The site on this universal stress protein from Oxalobacteraceae posed a problem of mixed chemistry: mostly nonpolar side chains, spread over helices, loops and a strand, lay among polar groups that would need new hydrogen-bond partners if buried. All structures and binding effects described here were predicted by computer, and none was measured at the bench.

Target sequence: MFDTILWPVDGSPRSFEPMAAVINLAQLSRATVVVLSIAEPRLYRAADAETLASGDIVELAHLNTAKHDVSAIRRAVQAAGVACEDMVALSASPSAEIVNVARRRGCDLIVMATRGKLGLIESLLSPSCTQEVVAASPVPVLIIP

Starting minibinder, 63 residues: MKVYQTKVRFKSKESGSWRDLIVASKKPKPKESPLYLFLEVFYKLFNGDDYEVVLETSLKDLN

A model of the two together, with the target as the first chain:
């Protein structure tokens, strides 16, 4: 049985597809779900560098969007009778952060959706991020293609 | 580094199409394997009586 399930999401439609599976796993295990969104730091500005104030505004917007997204997911999971916490982290390495959160929160399962037959989008759900999590994870990883 | 991957494949008896779940772990199937829970989830979500289940385990070298 699992006690704490880590579910990383990136706000893409594909990342929400495993919700029913996550809810059912948690119900069967009586587990808590931790919904995690990872926001990228401002290090990847596309144009010439603006002031740090401009970059800070963009980064805050990304963090606020991530907070809104995980809060909506948490509420949906809780409505199904499952204990759920949401979390946002700021990291340039999503795979490393997923593993670090799993360790810090004592998670015993990571659930990740991938792009399977769909095209790849640059996100934490990319095949390379999933492979890095699998390689580094101290716990089982459920991959939903 | 070596990782055990178990692919849980569900073949629809009606359409013949496949659905897959992958469980990856650094240890062989432990006594408290999550695979049983994943099968139960599948039966709840997809009416598993309409599916044939096939298990494929392999050892992958990840480096």
């Amino acid at each position: 049985m699992f006690d704490t399930i880590l579910w990383p999401v990136d706000g893409s439609p594909r990342s929400f597809e495993p919700m029913a599976a996550v809810i059912n796993l948690a119900q069967l295990s009586r587990a808590t779900v931790v919904v995690l969104s990872i926001a990228e730091p401002r290090l990847y500005r596309a144009a010439d560098a603006e002031t740090l104030a401009s970059g800070d505004i963009v980064e805050l917007a990304h963090l606020n969007t991530a907070k809104h997204d995980v809060s909506a997911i948490r509420r949906a999971v809780q409505a199904a009778g499952v204990a759920c916490e949401d979390m946002v982290a700021l990291s340039a390495s999503p795979s490393a952060e997923i593993v670090n959160v799993a360790r810090r929160r004592g998670c015993d399962l990571i659930v990740m959706a991938t792009r399977g037959k769909l095209g790849l989008i640059e996100s934490l759900l990319s095949p390379s991020c999933t492979q890095e999590v699998v390689a580094a994870s101290p716990v089982p990883v459920l991959i939903i293609p | 580094m070596k990782v055990y991957q178990t692919k849980v494949r569900f073949k629809s008896k009606e359409s013949g199409s496949w659905r897959d779940l992958i469980v990856a772990s650094k240890k062989p199937k432990p006594k408290e394997s999550p695979l049983y829970l994943f099968l139960e989830v599948f039966y709840k979500l997809f009416n598993g009586d309409d599916y044939e289940v096939v298990l494929e385990t392999s050892l992958k070298d990840l480096n």

The starting design, the first parent, had no reliable pose on the target. Each round made swaps in the parent, the best binder so far, and was compared with it.

## Round 1: positions 40 and 41

Glu40Trp/Val41Leu ranked about level with the parent and was set aside. Both swaps added nonpolar bulk to the binder's helix, but the pose remained too uncertain to assign contacts.

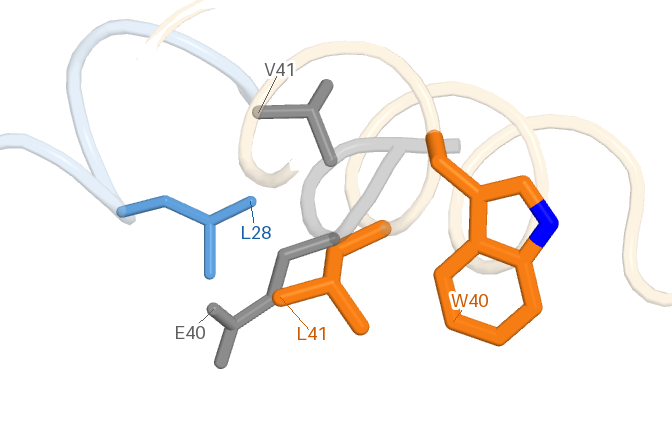
Glu40Trp/Val41Leu near target Leu28, with the old binder laid onto the new pose; old side chains are gray, new ones orange and target residues blue. The close-ups each come from a single predicted structure, whose polar contacts are dashed; the text counts only contacts that most of the models share.

## Round 2: positions 22 and 45

Ile22Val/Leu45Ser made no appreciable difference either. Trimming a side chain on the binder's second strand and making a helix position polar still gave no dependable pose, so the parent stayed.

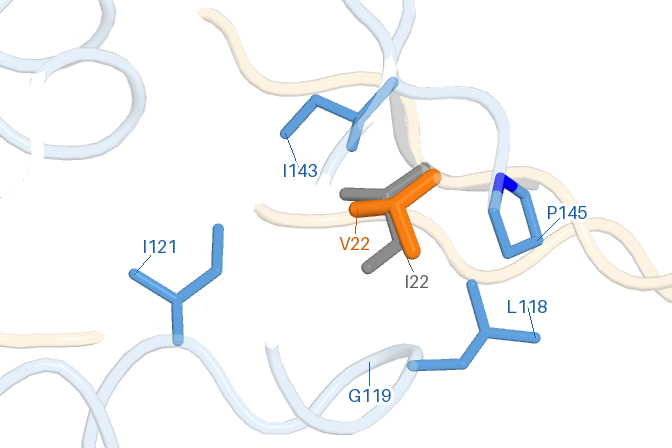
Ile22Val with target Ile121, Ile143 and Pro145.

## Round 3: positions 22 and 23

Ile22Tyr/Val23Tyr ranked better and became the parent. A defined pose appeared, with binder Tyr22 hydrogen-bonding backbone to backbone with target Ile143 and packing against Ile143 and Pro145. Binder Tyr23 rested on target Pro140. Aromatic rings stack well on prolines and may have settled the two strands side by side, though neither swap was tested alone.

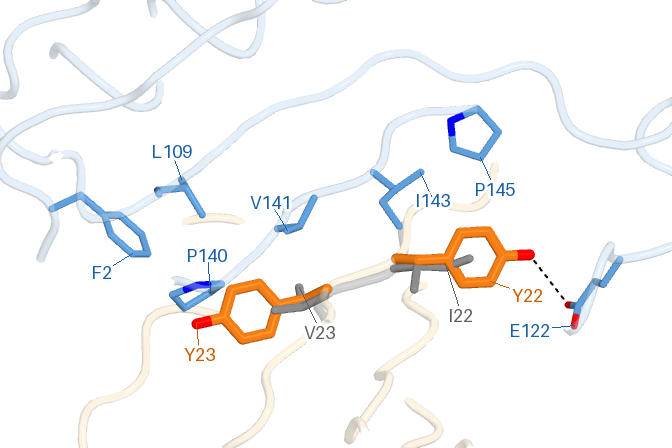
Ile22Tyr/Val23Tyr with target Pro140, Val141, Ile143 and Pro145.

## Round 4: positions 24 and 26

Ala24Ser/Lys26Glu was expected to hurt badly and was dropped. In the parent, strand residue Ala24 touched target Val134 and paired backbones with Val141, while loop residue Lys26 hydrogen-bonded to the target backbone at Ala135 and Ser137. The variant had no trustworthy pose. Glutamate cannot replace lysine as a donor to carbonyls, a plausible cause, although serine may have contributed.

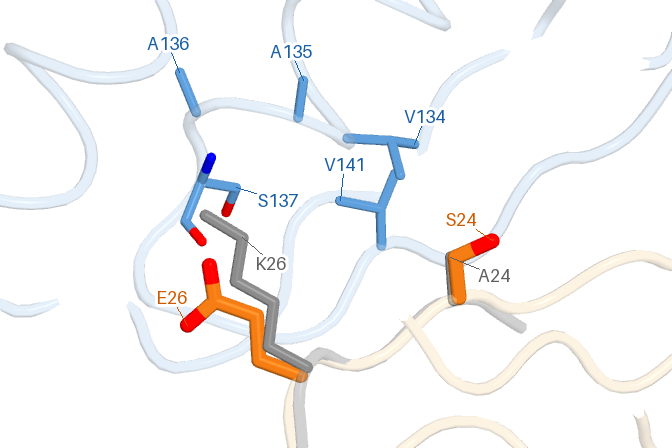
Ala24Ser/Lys26Glu laid onto the earlier pose, with target Val134, Ala135, Ser137 and Val141.

## Round 5: positions 28 and 38

Pro28Thr/Phe38Ile was expected to help and was carried forward. Binder loop position 28 made no lasting contact in either form. On the helix, Phe38 had reached target Phe2, Leu25 and Leu142, whereas Ile38 kept only Leu142. Binder Lys26 also lost target Ser137, and binder Val41 lost target Ala21. These losses did not explain the gain.

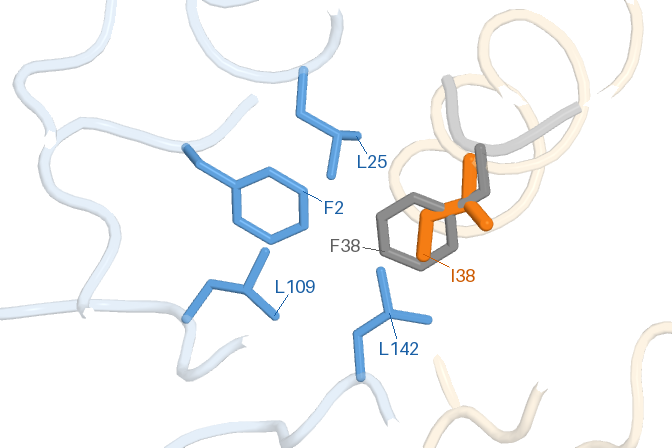
Phe38Ile with target Phe2, Leu25 and Leu142.

## Round 6: positions 24 and 45

Ala24Glu/Leu45Thr ranked worse and was not kept. Binder Glu24 preserved alanine's contacts and added target Ile143. Binder Thr45 still met target Ala20 and Ala21 and gained a hydrogen bond to Asn24, but binder Phe42 lost target Ala21 and Ile144. Despite small gains elsewhere, a shorter, polar residue may have loosened this end of the helix.

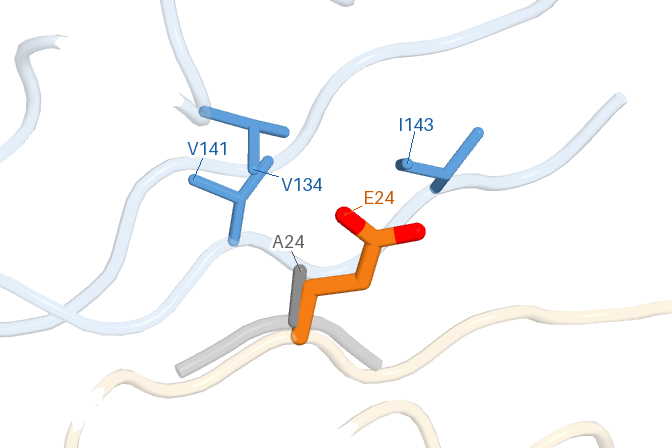
Ala24Glu with target Val134, Val141 and Ile143.

## Round 7: positions 24 and 34

With Ala24Lys/Pro34Trp the design again ranked worse, leaving the parent in place. Binder Lys24 kept the strand pairing and reached target Ile143, which binder Tyr22 stopped packing against. On the helix, Trp34 added target Met1 to proline's contact with Phe2. The displaced tyrosine packing may have outweighed the new contacts.

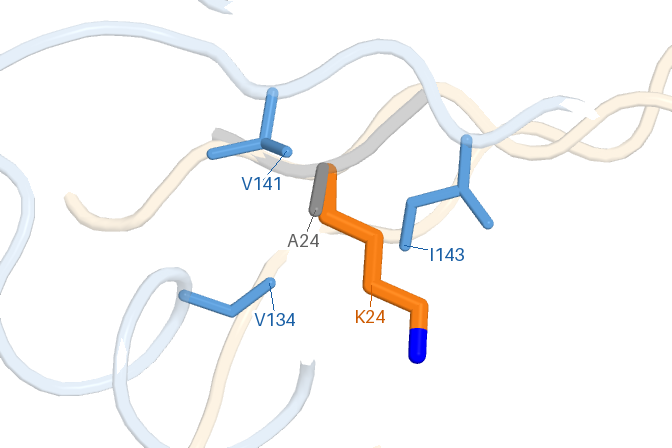
Ala24Lys with target Val134, Val141 and Ile143.

## Round 8: positions 37 and 62

Leu37Met/Leu62Asn was expected to hurt and was discarded. Binder Met37 covered the same target residues as leucine: Met1, Phe2, Leu25 and Leu28. On the third strand, Asn62 gave up leucine's contact with target Ala135. That lost nonpolar cover was the more visible cost, though methionine's flexibility could also have mattered.

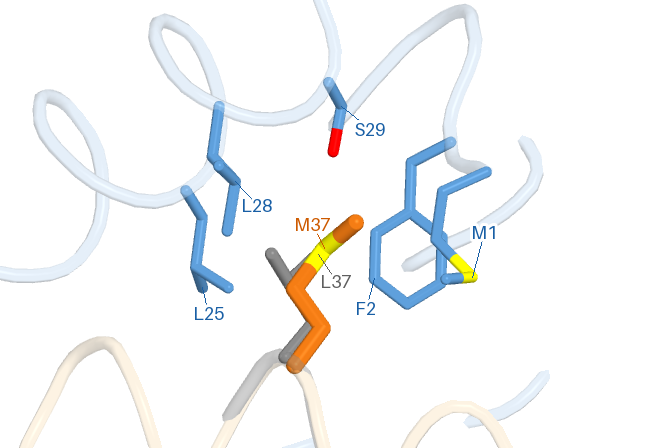
Leu37Met with target Met1, Phe2, Leu25 and Leu28.

## Round 9: positions 23, 24 and 26

Tyr23Val/Ala24Glu/Lys26Arg ranked better, giving a new parent. The restored Val23 only grazed target Pro140, Val141 and Leu142, so tyrosine's packing there appeared dispensable. Binder Glu24 again added target Ile143, presumably through its methylenes, and Arg26 kept lysine's hydrogen bond to the target Ala135 backbone. Binder Ile38, Val41 and Leu62 gained target Phe2, Ala21 and Gln131, respectively. No swap was isolated, but glutamate's presence here cast more suspicion on Leu45Thr in round 6.

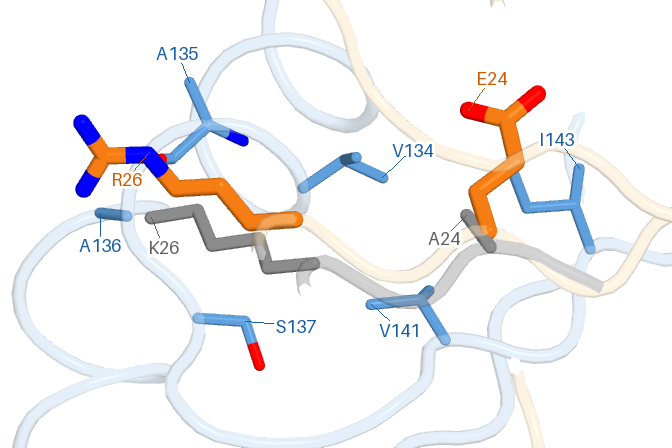
Ala24Glu/Lys26Arg with target Val134, Ala135, Val141 and Ile143.

## Round 10: positions 1 and 34

Met1Ile/Pro34Gln was expected to help, and both swaps were retained. Binder Ile1 only brushed target Ala135, where methionine had packed. Binder Gln34 kept the contact with target Phe2 and added a hydrogen bond to the target Met1 backbone, which proline could not donate. Binder Pro30 also settled onto target Pro140. The new bond offered a likely, though unproven, explanation.

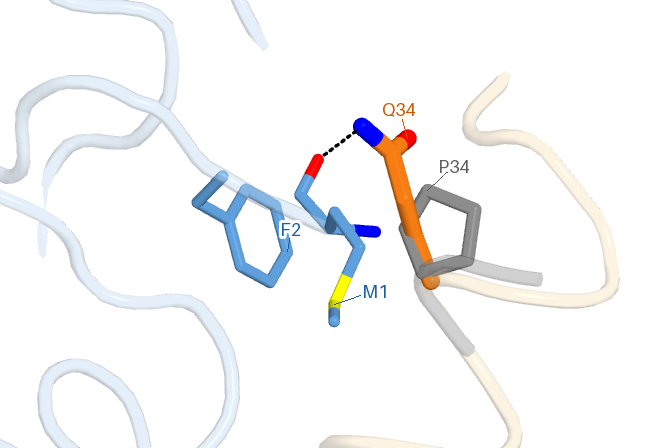
Pro34Gln with target Met1 and Phe2.

## Round 11: positions 22, 34 and 37

Tyr22Trp/Gln34Leu/Leu37Trp ranked far worse and was abandoned. Binder Trp22 kept its backbone bond and its contact with target Pro145 but no longer packed on Ile143. Binder Leu34 traded the hydrogen bond for target Leu109 and Pro140, while Trp37 exchanged target Leu25 for Ser29. Binder Pro30 and Ile38 lost contacts too. The added bulk probably fitted poorly, on top of the missing bond.

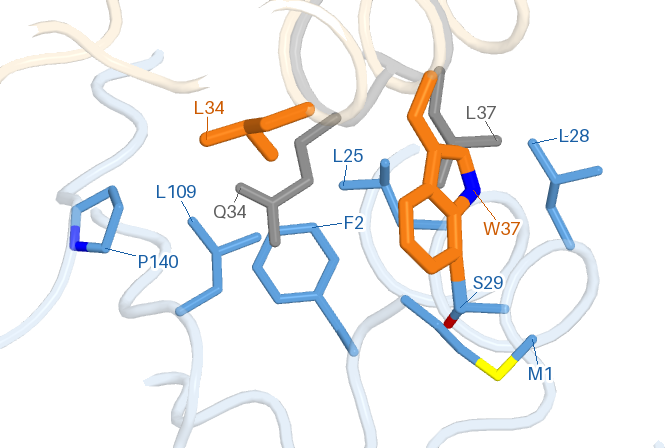
Gln34Leu/Leu37Trp with target Met1, Phe2, Leu25, Ser29 and Pro140.

## Round 12: positions 27 and 41

Lys27Phe/Val41Ala left the ranking essentially unchanged, and the parent stood. Binder Phe27 reached target Ser137 from a previously unengaged loop position. Binder Ala41 lost target Ala21, kept Asn24 and Leu25, and made a backbone hydrogen bond to Asn24. Nearby, binder Lys44 lost its bond to that asparagine, and Ile38 replaced Leu37 against target Leu25. Gains and losses seemed to cancel.

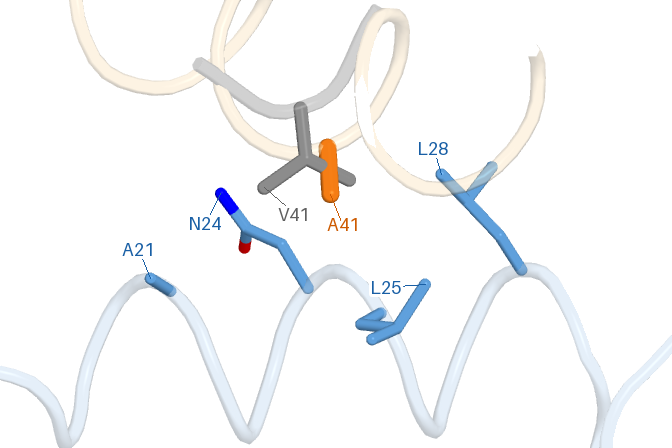
Val41Ala with target Ala21, Asn24 and Leu25.

## Round 13: positions 20 and 33

Asp20Lys/Ser33Val ranked worse and went no further. Before and after, binder position 20 lay at the fringe of target Pro145, and position 33 at the fringe of target Met1. The contacts offered no explanation, although valine's weak preference for helices might have counted.

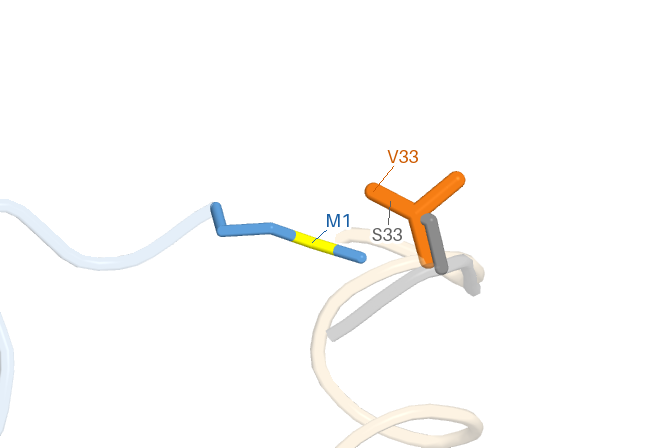
Ser33Val with target Met1.

## Round 14: positions 3 and 41

Val3Trp/Val41Ala was expected to hurt, so the parent remained. On the binder's first strand, Val3 had packed against target Val134, which tryptophan scarcely reached. Binder Ala41 behaved as in round 12, while binder Tyr22 and Pro30 lost packing on target Ile143 and Pro140. Since alanine had been tolerated before, the large indole was the likelier problem.

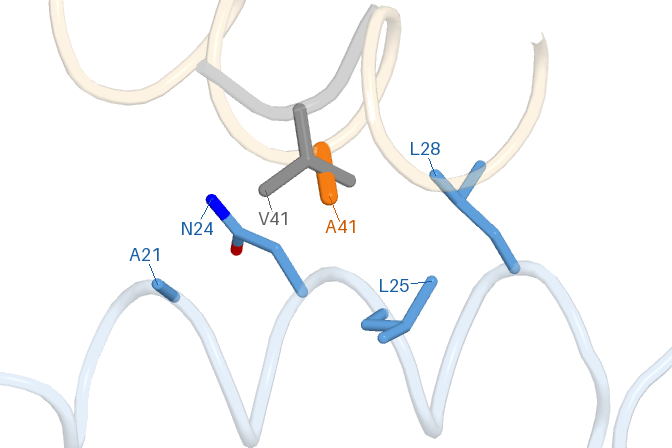
Val41Ala with target Ala21, Asn24, Leu25 and Leu28.

## Round 15: positions 25 and 41

Ser25Met/Val41Thr was expected neither to help nor to hurt and was not adopted. Binder Met25 lay on target Pro140, as serine had. Binder Thr41, close to valine in shape, kept target Ala21, Asn24 and Leu25. Losing the bond from binder Lys44 to target Asn24 carried no evident net cost.

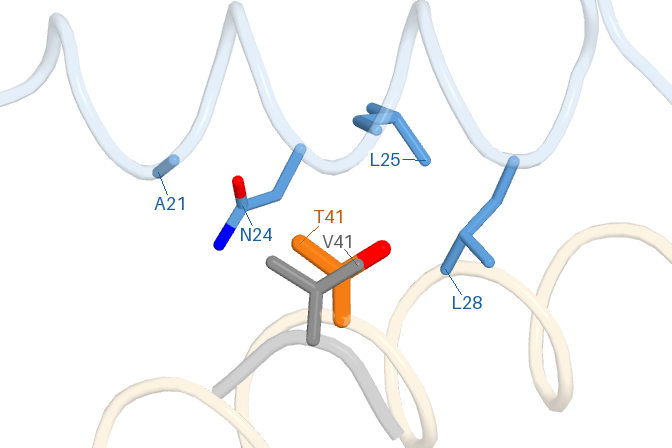
Val41Thr with target Ala21, Asn24 and Leu25.

## Round 16: positions 37 and 40

Leu37Asp/Glu40Arg ranked about the same, and the parent was kept. Binder Asp37 gave up packing on target Met1, Phe2 and Leu25, retained Leu28, and hydrogen-bonded to the Met1 backbone. Binder position 40 only skimmed target Leu28 with either charge. The new bond beside the target's amino terminus may have offset the lost packing.

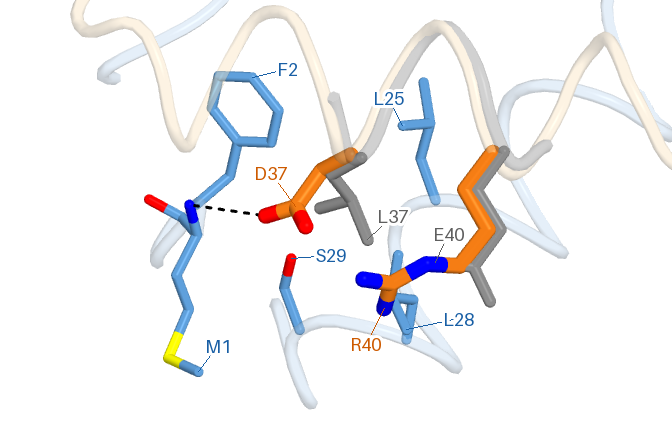
Leu37Asp/Glu40Arg with target Met1, Phe2, Leu25 and Leu28.

## Round 17: positions 25 and 41

Ser25Ala/Val41Gly ranked much worse and was rejected. Binder Ala25 still touched target Pro140, but Gly41 lost all of valine's packing, leaving only a backbone bond to target Asn24. Binder Tyr22, Leu37 and Lys44 also lost contacts. Because alanine and threonine had been tolerated at 41, glycine probably left a gap and destabilized the helix.

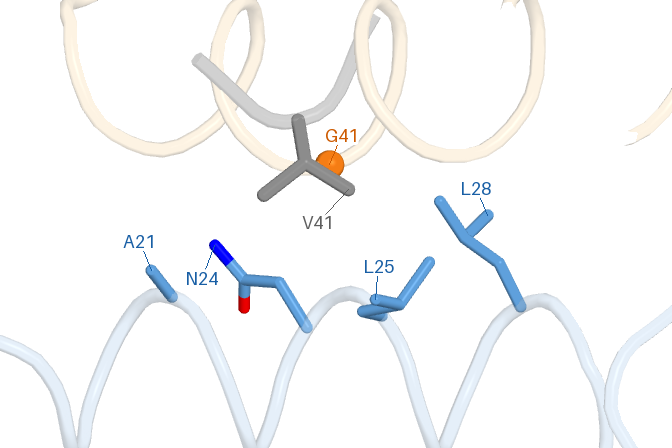
Val41Gly with target Ala21, Asn24 and Leu25.

## The final design

The round 10 design was the best overall, ranking far better than the start with a confidently predicted interface. It carried Met1Ile/Ile22Tyr/Ala24Glu/Lys26Arg/Pro28Thr/Pro34Gln/Phe38Ile.

Final sequence: IKVYQTKVRFKSKESGSWRDLYVESRKTKPKESQLYLILEVFYKLFNGDDYEVVLETSLKDLN

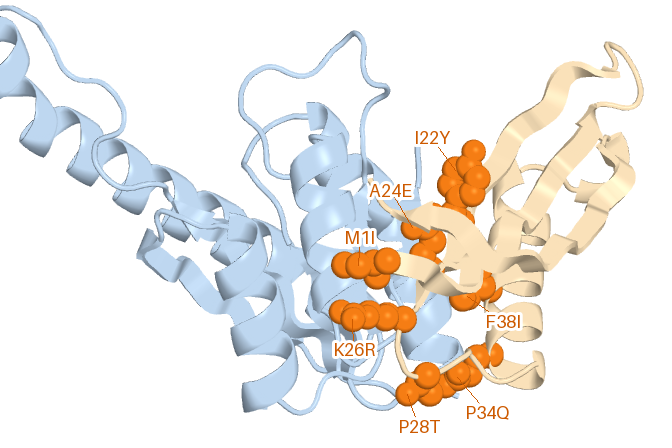
The whole final complex, with the target pale blue, the binder pale orange and side chains that differ from the start as orange spheres.

## What the target wanted

The predictions favored a binder strand paired with target Val141 and Ile143 through positions 24 and 22. Tyrosine suited 22, covering target Ile143 and Pro145, and alanine or glutamate served at 24. A positively charged donor at binder 26 met the target Ala135 backbone, while binder Val3 and Leu62 supplied nonpolar cover around target Val134 and Ala135.

On the binder's helix, the predictions favored a hydrogen-bonding glutamine at 34 beside target Met1, and nonpolar Ile38, Phe42 and Leu45 across target Phe2, Leu142, Ile144, Ala20 and Ala21. Position 41 accepted a small side chain, and 37 accepted leucine or, alongside Arg40, aspartate.

Because swaps always came in groups, the warnings remained inferences. The predictions argued against tryptophan at binder positions 3, 22, 34 and 37, an acid at 26, polar replacements for Leu45 or Leu62, and glycine at 41.